Scientist: The target is LppC, a putative lipoprotein from Enterobacteriaceae.

Target sequence: MVPSTFLRSKPARCLPVLLATLIFAGCGTHTQDQSAAFMQGTSQANSSFYLQQMQQSTNDSKTNWQLLAIRALLQEGKKQQAIDLFNQLPANLNSTQAREQSLLAVEVKLAQNDYQAARNLLAKIDPTNLEQPQQARYWQAQIDASQGKPSLTLLRALIAQQPLLSDAKQRQKKY

Starting binder: SNAVKREQIREAREIMRELRRKLRRLRRERGSGSASVANKEALVKIMLRAFRLFIRYVKREMRSS

Folding the sequences together gives this model.
């Protein structure tokens, strides 16, 4: 007996096919949902967890876990593992993945103390195209790439981001 | 000249005072659990670090000029 009234109304994918569809839907749904939460920063884990999830995943889900693993390895100080995994990223990235890849490329160069390469890569990134958590990482990278000598131009560009600090609750009350 | 650099330090300190006020407001909102508040707090901390580094650098330049 299947409590199927709710399942039939929600997941149309389960209706026309049998066990194979359930396996694919379960695997994809489980992995994609968890990777999205970790990408948005509402969940956090270590590199070992992300690597395990990557090995159990395919396609876009696998790449999301790979991007998370690279970031975690950098944060853990495991620079060479992060670099090797970064170089194994597939060529065909969606736009969300490509934006994360561009930030990780900068962070990899900073981990290698290659500040000129990091500055060159930063110059190609438009910070207005980044999600809010990526904004902080971008500006942290700009400061790190300045090697303790931030220019007035950099500081003015950073301050121009003050609209990102606007109080969303206060604005919401006013509207 | 050192006069210009002293003015830059003064302006940086005024900006930092404003940023510290924003940081206090964001910390009061931290209890909301909002990821947006956490991200804004991180950005303000980065801004403060940048201006501290700038002041330190300008002071070194004043000593060497």
């Amino acid at each position: 007996m299947v409590p199927s009234t709710f399942l039939r109304s929600k997941p149309a994918r389960c209706l026309p096919v049998l066990l194979a569809t359930l396996i694919f839907a379960g695997c994809g749904t489980h992995t994609q949902d968890q990777s999205a939460a970790f990408m948005q920063g509402t969940s956090q884990a270590n590199s070992s967890f992300y690597l395990q999830q990557m090995q159990q995943s395919t396609n876009d889900s696998k790449t999301n876990w790979q991007l998370l693993a690279i970031r975690a390895l950098l944060q853990e100080g495991k620079k060479q593992q992060a670099i090797d995994l970064f170089n194994q990223l597939p060529a065909n990235l969606n736009s969300t993945q490509a934006r994360e890849q561009s930030l990780l490329a900068v962070e990899v160069k900073l981990a290698q103390n290659d500040y000129q390469a990091a500055r060159n890569l930063l110059a190609k990134i438009d910070p207005t195209n980044l999600e809010q958590p990526q904004q902080a990482r971008y500006w942290q990278a700009q400061i790190d790439a300045s090697q303790g000598k931030p220019s007035l131009t950099l500081l003015r560009a950073l301050i121009a981001q003050q609209p990102l600090l606007s109080d969303a609750k206060q604005r919401q009350k006013k509207y | 000249s050192n006069a210009v650099k002293r003015e830059q330090i003064r302006e940086a300190r005024e900006i930092m005072r404003e940023l510290r006020r924003k940081l206090r407001r964001l910390r009061r909102e931290r209890g909301s659990g909002s990821a947006s508040v956490a991200n804004k707090e991180a950005l303000v901390k980065i801004m403060l670090r940048a201006f501290r580094l700038f002041i330190r650098y300008v002071k070194r330049e004043m000593r060497s000029s």

Colleague: All structures and effects here are computed, by comparing predicted interfaces, and none is measured.

Scientist: The binder's N39, in helix 2, rests against target Q132 and P133. Is predicted binding gained or reduced with N39L?

Colleague: Neither; it's about the same, so the starting design remains the running best. In a shifted pose, leucine keeps Q132 but leaves P133. The amide of asparagine seems dispensable here.

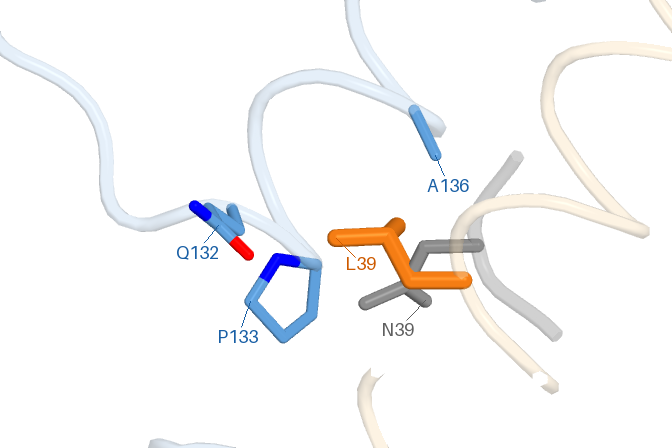
Binder mutation N39L near target Q132, P133 and A136, with the old side chain gray, the new one orange and target residues blue. Dashes in these pictures mark polar contacts in a single prediction; the text follows the consensus of the predictions, so the two can differ.

Scientist: Binder M47 sits against target L158, I159, Q161 and L165. What's the verdict on M47W?

Colleague: Unfavourable, with far weaker predicted binding. No reliable pose emerges, so there are no new contacts to read. A flexible methionine probably fits where a rigid indole cannot.

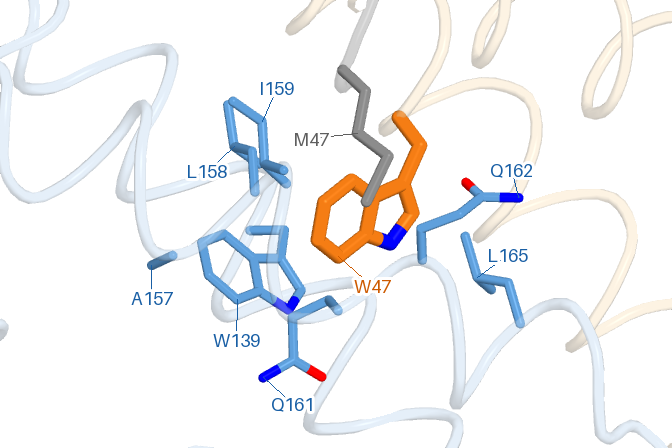
M47W with target W139, L158, I159, Q161, Q162 and L165.

Scientist: Binder V44 touches target L165, and binder Y57 touches target K149. Before I put V44T with Y57H on the order sheet, does the pair hurt predicted binding?

Colleague: No, it helps, and this becomes the running best. Histidine keeps K149, while threonine grazes target Q162. The pose shifts, bringing binder E18 onto L165 and binder I46 onto target I143. A more polar residue may suit the neighbourhood of Q162, but neither mutation can be credited alone.

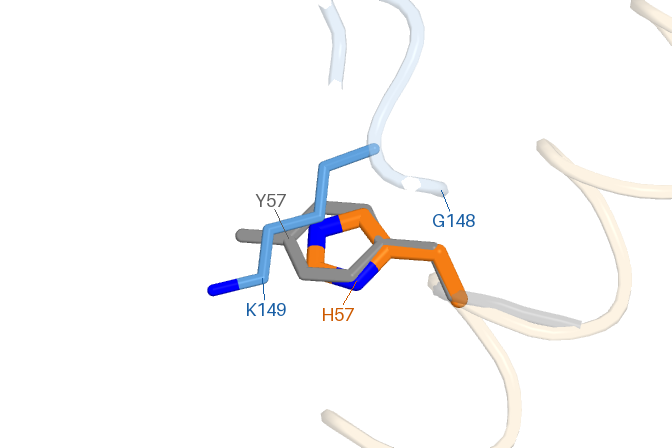
Y57H near target G148 and K149, with the old binder laid onto the new pose.

Scientist: In helix 1, binder I15 now has no steady contact, and E18 leans on target L165. Does I15R with E18I gain or reduce predicted binding?

Colleague: It reduces it sharply. Arginine reaches target Q162, and isoleucine finds no lasting partner. The binder moves, taking its I46 and A50 off target I143 and its F51 off target L155. Losing that hydrophobic packing may be the cost.

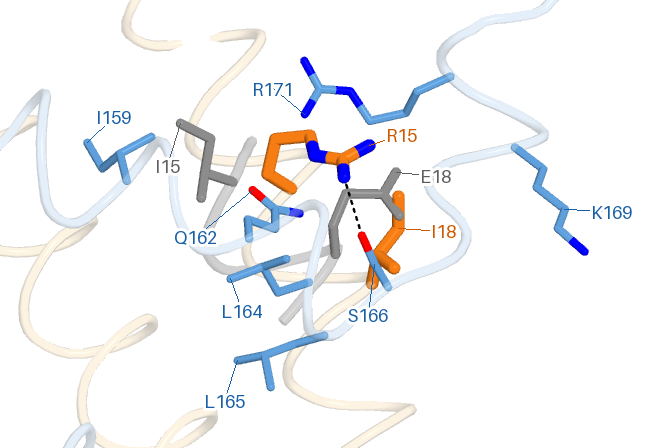
I15R and E18I with target I159, Q162, L165 and R171.

Scientist: Binder T44 just brushes target Q162, and binder A50 meets target I143. What's the verdict on T44I with A50M?

Colleague: Very unfavourable in the prediction. Isoleucine has no steady contact, while methionine pushes among target W139, I143, P150, L155 and their neighbours. The pose changes, and binder R49 loses its salt bridge to target D144. Methionine may wedge the surfaces apart despite its extra contacts, though losing threonine could also matter.

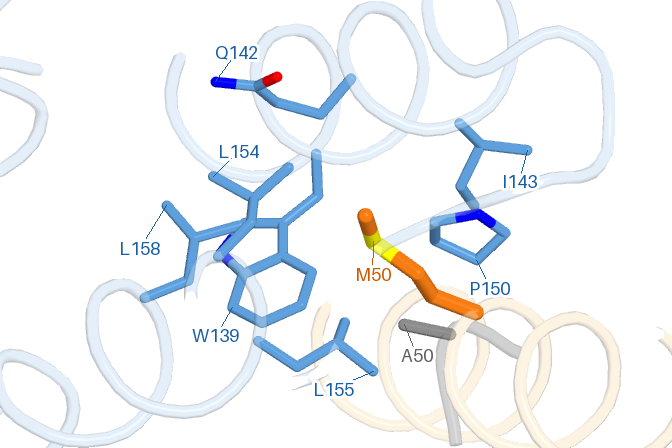
A50M with target W139, Q142, I143, P150, L154, L155 and L158.

Scientist: Binder I46 lies against target A136, W139 and I143. Before I order I46L, is it expected to hurt binding?

Colleague: Yes, predicted binding suffers. Leucine keeps I143 and picks up target Q140, but loses A136 and W139. The two residues are the same size, so isoleucine's branching close to the backbone probably fits this spot better.

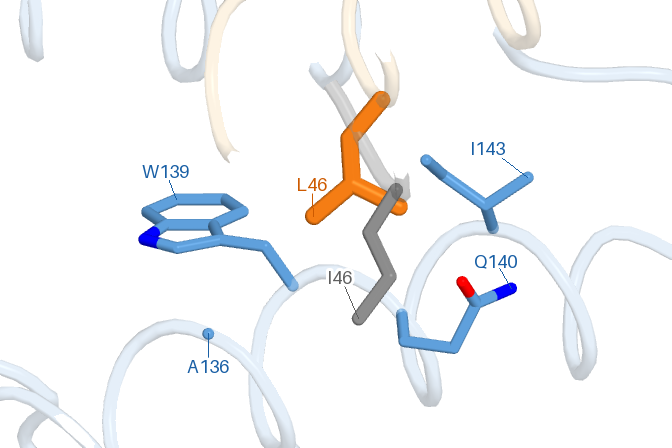
I46L with target A136, W139, Q140 and I143.

Scientist: Take that same I46, along with binder N39, which touches target Q132. Is predicted binding gained or reduced with N39Q and I46W?

Colleague: Greatly reduced. Glutamine makes no steady contact. Tryptophan hydrogen-bonds to target Q140 and meets I143 and L158, but leaves A136 and W139, and the displaced binder loses its salt bridge to D144. Poor shape at position 46 would fit the leucine result, although N39Q may contribute.

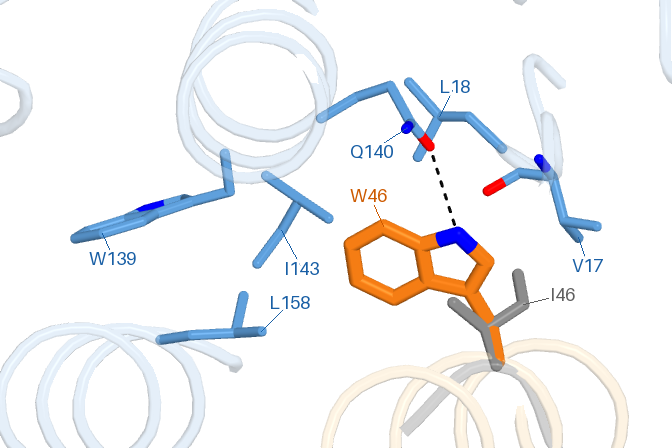
I46W near target W139, Q140, I143 and L158, with the old binder laid onto the new pose.

Scientist: Binder E18 touches target L165, and binder F51 covers target L155 and I159. What's the verdict on E18G with F51A?

Colleague: Unfavourable, with much weaker modelled binding. The pose shifts, glycine holds no contact, and alanine keeps only L155. Removing the ring probably leaves a hydrophobic patch underfilled, and glycine may also loosen helix 1.

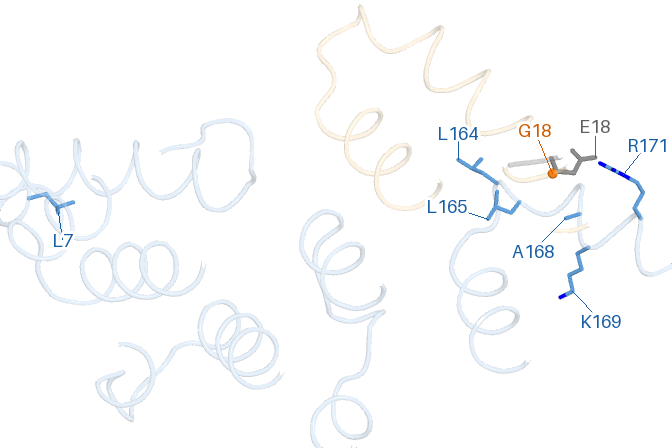
E18G with target L164, L165, A168, K169 and R171.

Scientist: Binder L19 contacts target L164, while binder S36 has no regular partner. Would ordering L19K with S36Y cost me predicted binding?

Colleague: No, it's essentially neutral, and the running best stands. Lysine skims target I159, tyrosine stays unengaged, and binder E18 leaves target L165. These contacts appear to contribute little.

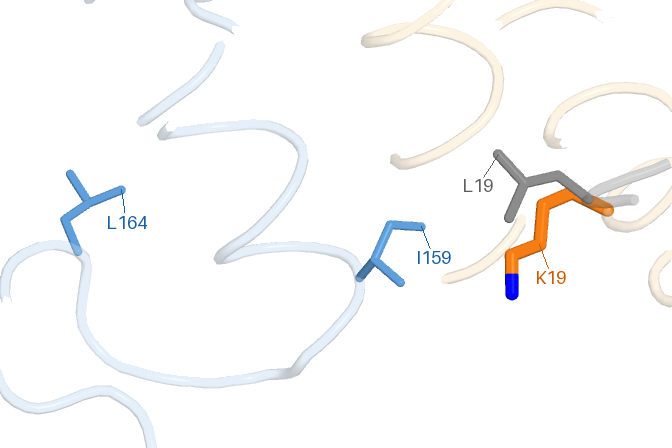
L19K with target I159 and L164.

Scientist: Binder L53 rests on target P150, and binder F54 on target L152 and L155. Is binding gained or reduced with L53M and F54A?

Colleague: Heavily reduced, by prediction. Methionine moves to target I143, and alanine meets L154 and L155 but not L152. As the binder repositions, its M47 loses target I159. Alanine probably cannot replace the ring's broad nonpolar surface, but the two effects aren't separable.

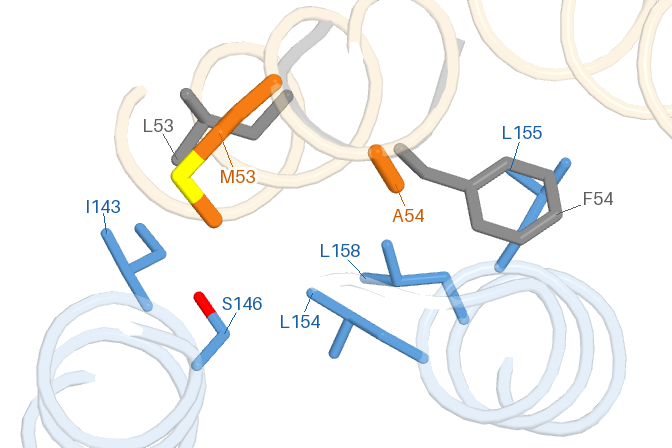
L53M and F54A near target I143, L154 and L155, with the old binder laid onto the new pose.

Scientist: Binder R49 forms that salt bridge with target D144. What's the verdict on R49M?

Colleague: Unfavourable: computed binding weakens. Methionine only grazes target Q140 and I143. It is long but uncharged, so the lost pairing with aspartate is the likely cause.

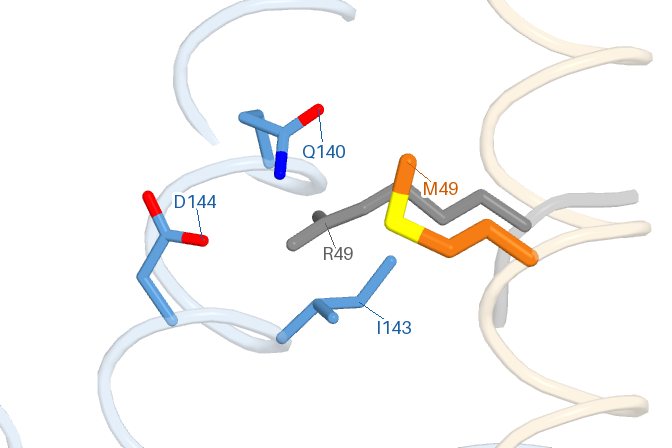
R49M with target Q140, I143 and D144.

Scientist: Back to binder F51, on target L155 and I159. Before F51R goes on the order sheet, does it hurt predicted binding?

Colleague: Yes, severely. Arginine keeps I159 and hydrogen-bonds to target Q162, but gives up L155, and the shift pulls binder I46 off target W139. Together with the alanine design, this suggests the patch needs nonpolar bulk, which a hydrogen bond doesn't replace.

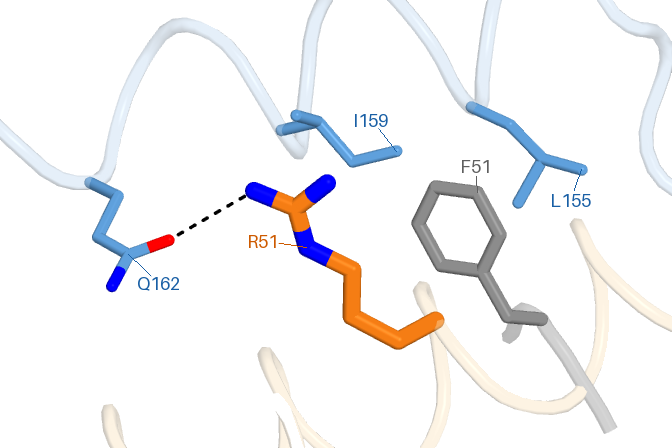
F51R with target L155, I159 and Q162.

Scientist: Binder E18 lies on target L165, and binder R25 has no stable contact. Is predicted binding gained or reduced with E18R and R25K?

Colleague: Reduced. Neither new side chain engages the target steadily, and binder M47 loses target I159. Reversing the charge near target K169 and R171 could be unfavourable, but the contacts don't settle the cause.

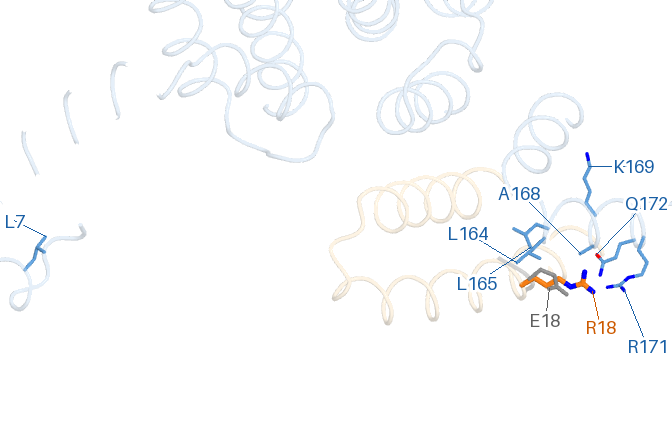
E18R with target L165, A168, K169 and R171.

Scientist: What's the verdict on N39E, where the binder's asparagine touches target Q132?

Colleague: Neutral. Predicted binding hardly changes, so we don't carry it forward. Glutamate keeps Q132, and binder E18 slips off target L165. Like leucine earlier, it seems tolerated without finding an extra partner.

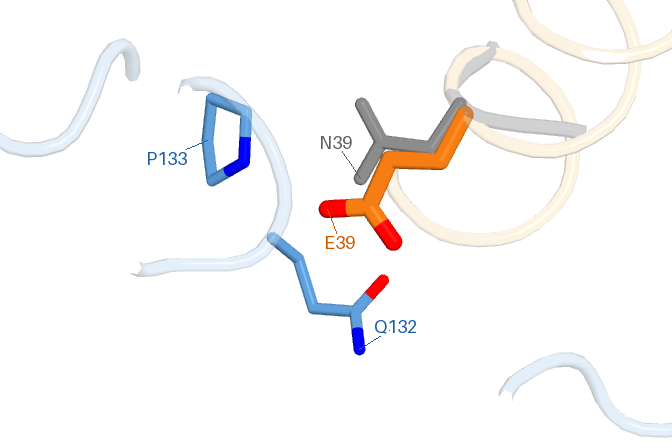
N39E near target Q132 and P133, with the old binder laid onto the new pose.

Scientist: Binder R21 makes no consistent contact with the target. If I order R21K, is binding expected to suffer?

Colleague: No, it's predicted to stay about level, and the running best is unchanged. Lysine just reaches target L165. Keeping the charge at a peripheral position presumably disturbs little.

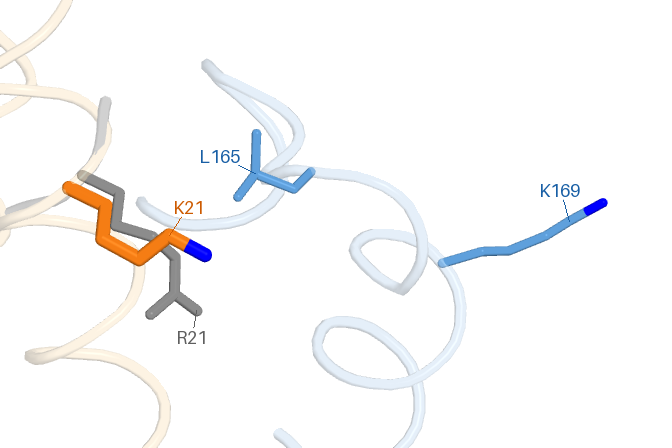
R21K with target L165 and K169.

Scientist: Binder L53 sits on target P150. Does L53V gain or reduce predicted binding?

Colleague: It reduces it. Valine touches P150 and also target G148, but the pose shifts and binder I46 loses target I143. The shorter side chain may draw the helix out of position, and valine is also a poorer helix former.

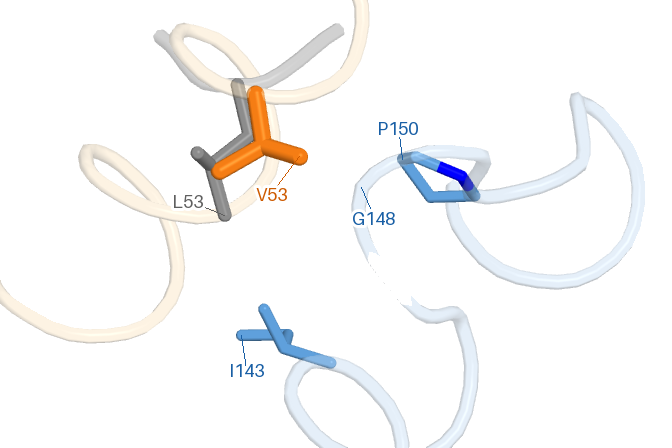
L53V with target I143, G148 and P150.

Scientist: Binder I15 has no steady partner in the running best. What's the verdict on I15W?

Colleague: Unfavourable, with weaker predicted binding. Tryptophan reaches target I159, but the binder shifts, losing I46's contact with target I143 and R49's bridge to target D144. As in the I15R design, a larger residue here may unseat helix 2.

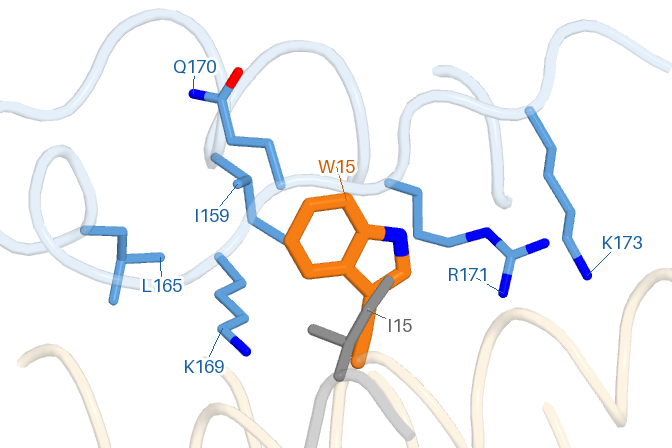
I15W with target I159, L165, K169 and R171.

Scientist: Again, binder N39 touches target Q132. Before I put N39F on the order sheet, does it hurt predicted binding?

Colleague: No, it helps, and this is the new running best. Phenylalanine keeps Q132 and adds target Q135 and A136, though binder E18 leaves target L165. The flat ring probably covers helix surface that leucine and glutamate don't.

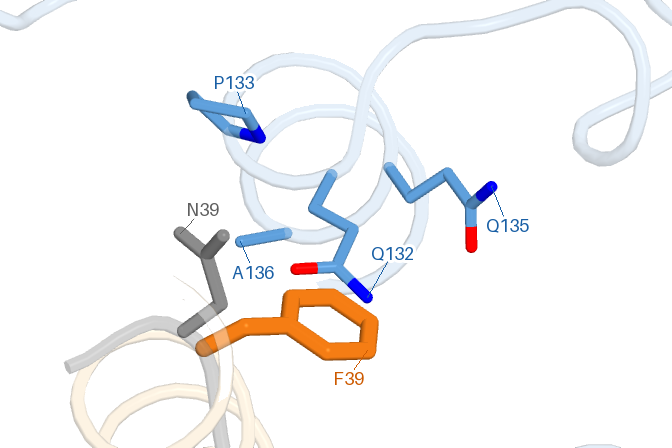
N39F with target Q132, P133, Q135 and A136.

Scientist: Binder E11 forms a salt bridge with target K174 and touches target Y175. Is predicted binding gained or reduced with E11L?

Colleague: Neither; it's about unchanged, so E11 stays. Leucine has no steady contact, binder E14 loses its bridge to target R171, and binder R60 loses a hydrogen bond to the backbone of target G148. These may be exposed interactions worth little in water.

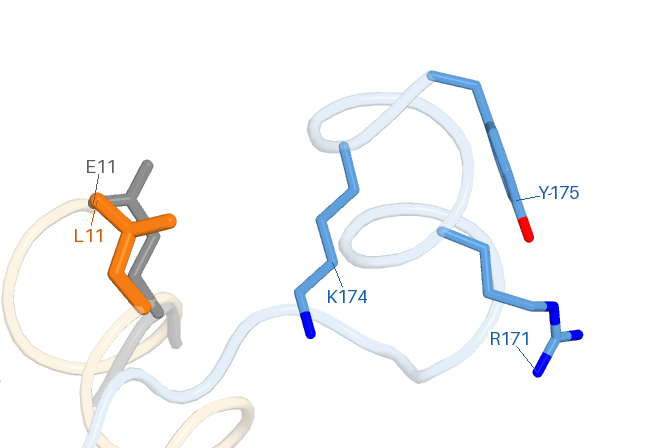
E11L with target R171, K174 and Y175.

Scientist: Which design is best overall?

Colleague: The one carrying V44T, Y57H and N39F. Its predicted binding is far better than the start's, and its modelled interface is confident.

Final binder: SNAVKREQIREAREIMRELRRKLRRLRRERGSGSASVAFKEALTKIMLRAFRLFIRHVKREMRSS

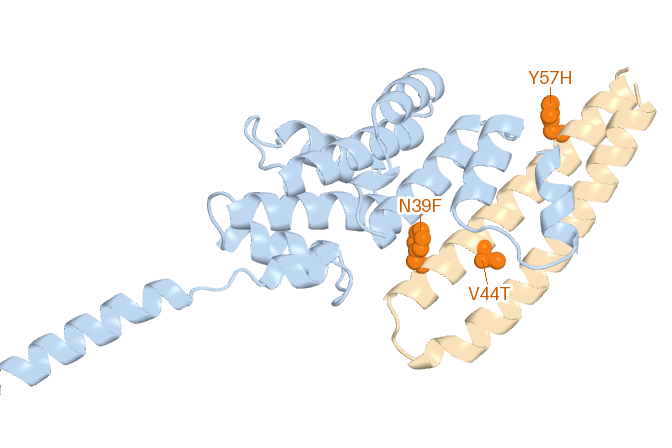
The final complex, with the target pale blue, the binder pale orange and side chains that differ from the start as orange spheres.

Scientist: So what does this target want from a binder?

Colleague: The predictions favor a closely fitted hydrophobic face on helix 2. That means isoleucine at binder position 46 against target A136, W139 and I143, methionine at 47 against target L158 and I159, and a large nonpolar ring at 51 over target L155 and I159. Leucine suits 53, beside target P150. A small residue at 50 and phenylalanine at 54 also look preferable, though that evidence comes from paired mutations.

Around that core, they favor an aromatic ring at 39 along target Q132, Q135 and A136, and a positive charge at 49 for target D144. Binder T44, which hydrogen-bonds to target Q162 in the final model, and H57, beside target K149, are supported as a pair. Helix 1 tolerates some changes at 11, 19 and 21, but every design altering 15 or 18 fares worse.

The predictions argue against oversized residues at 15, 46 and 47, and against shrinking the core's large side chains or putting charge at 51. New contacts seldom seem to pay when they move helix 2 off the packing it already has.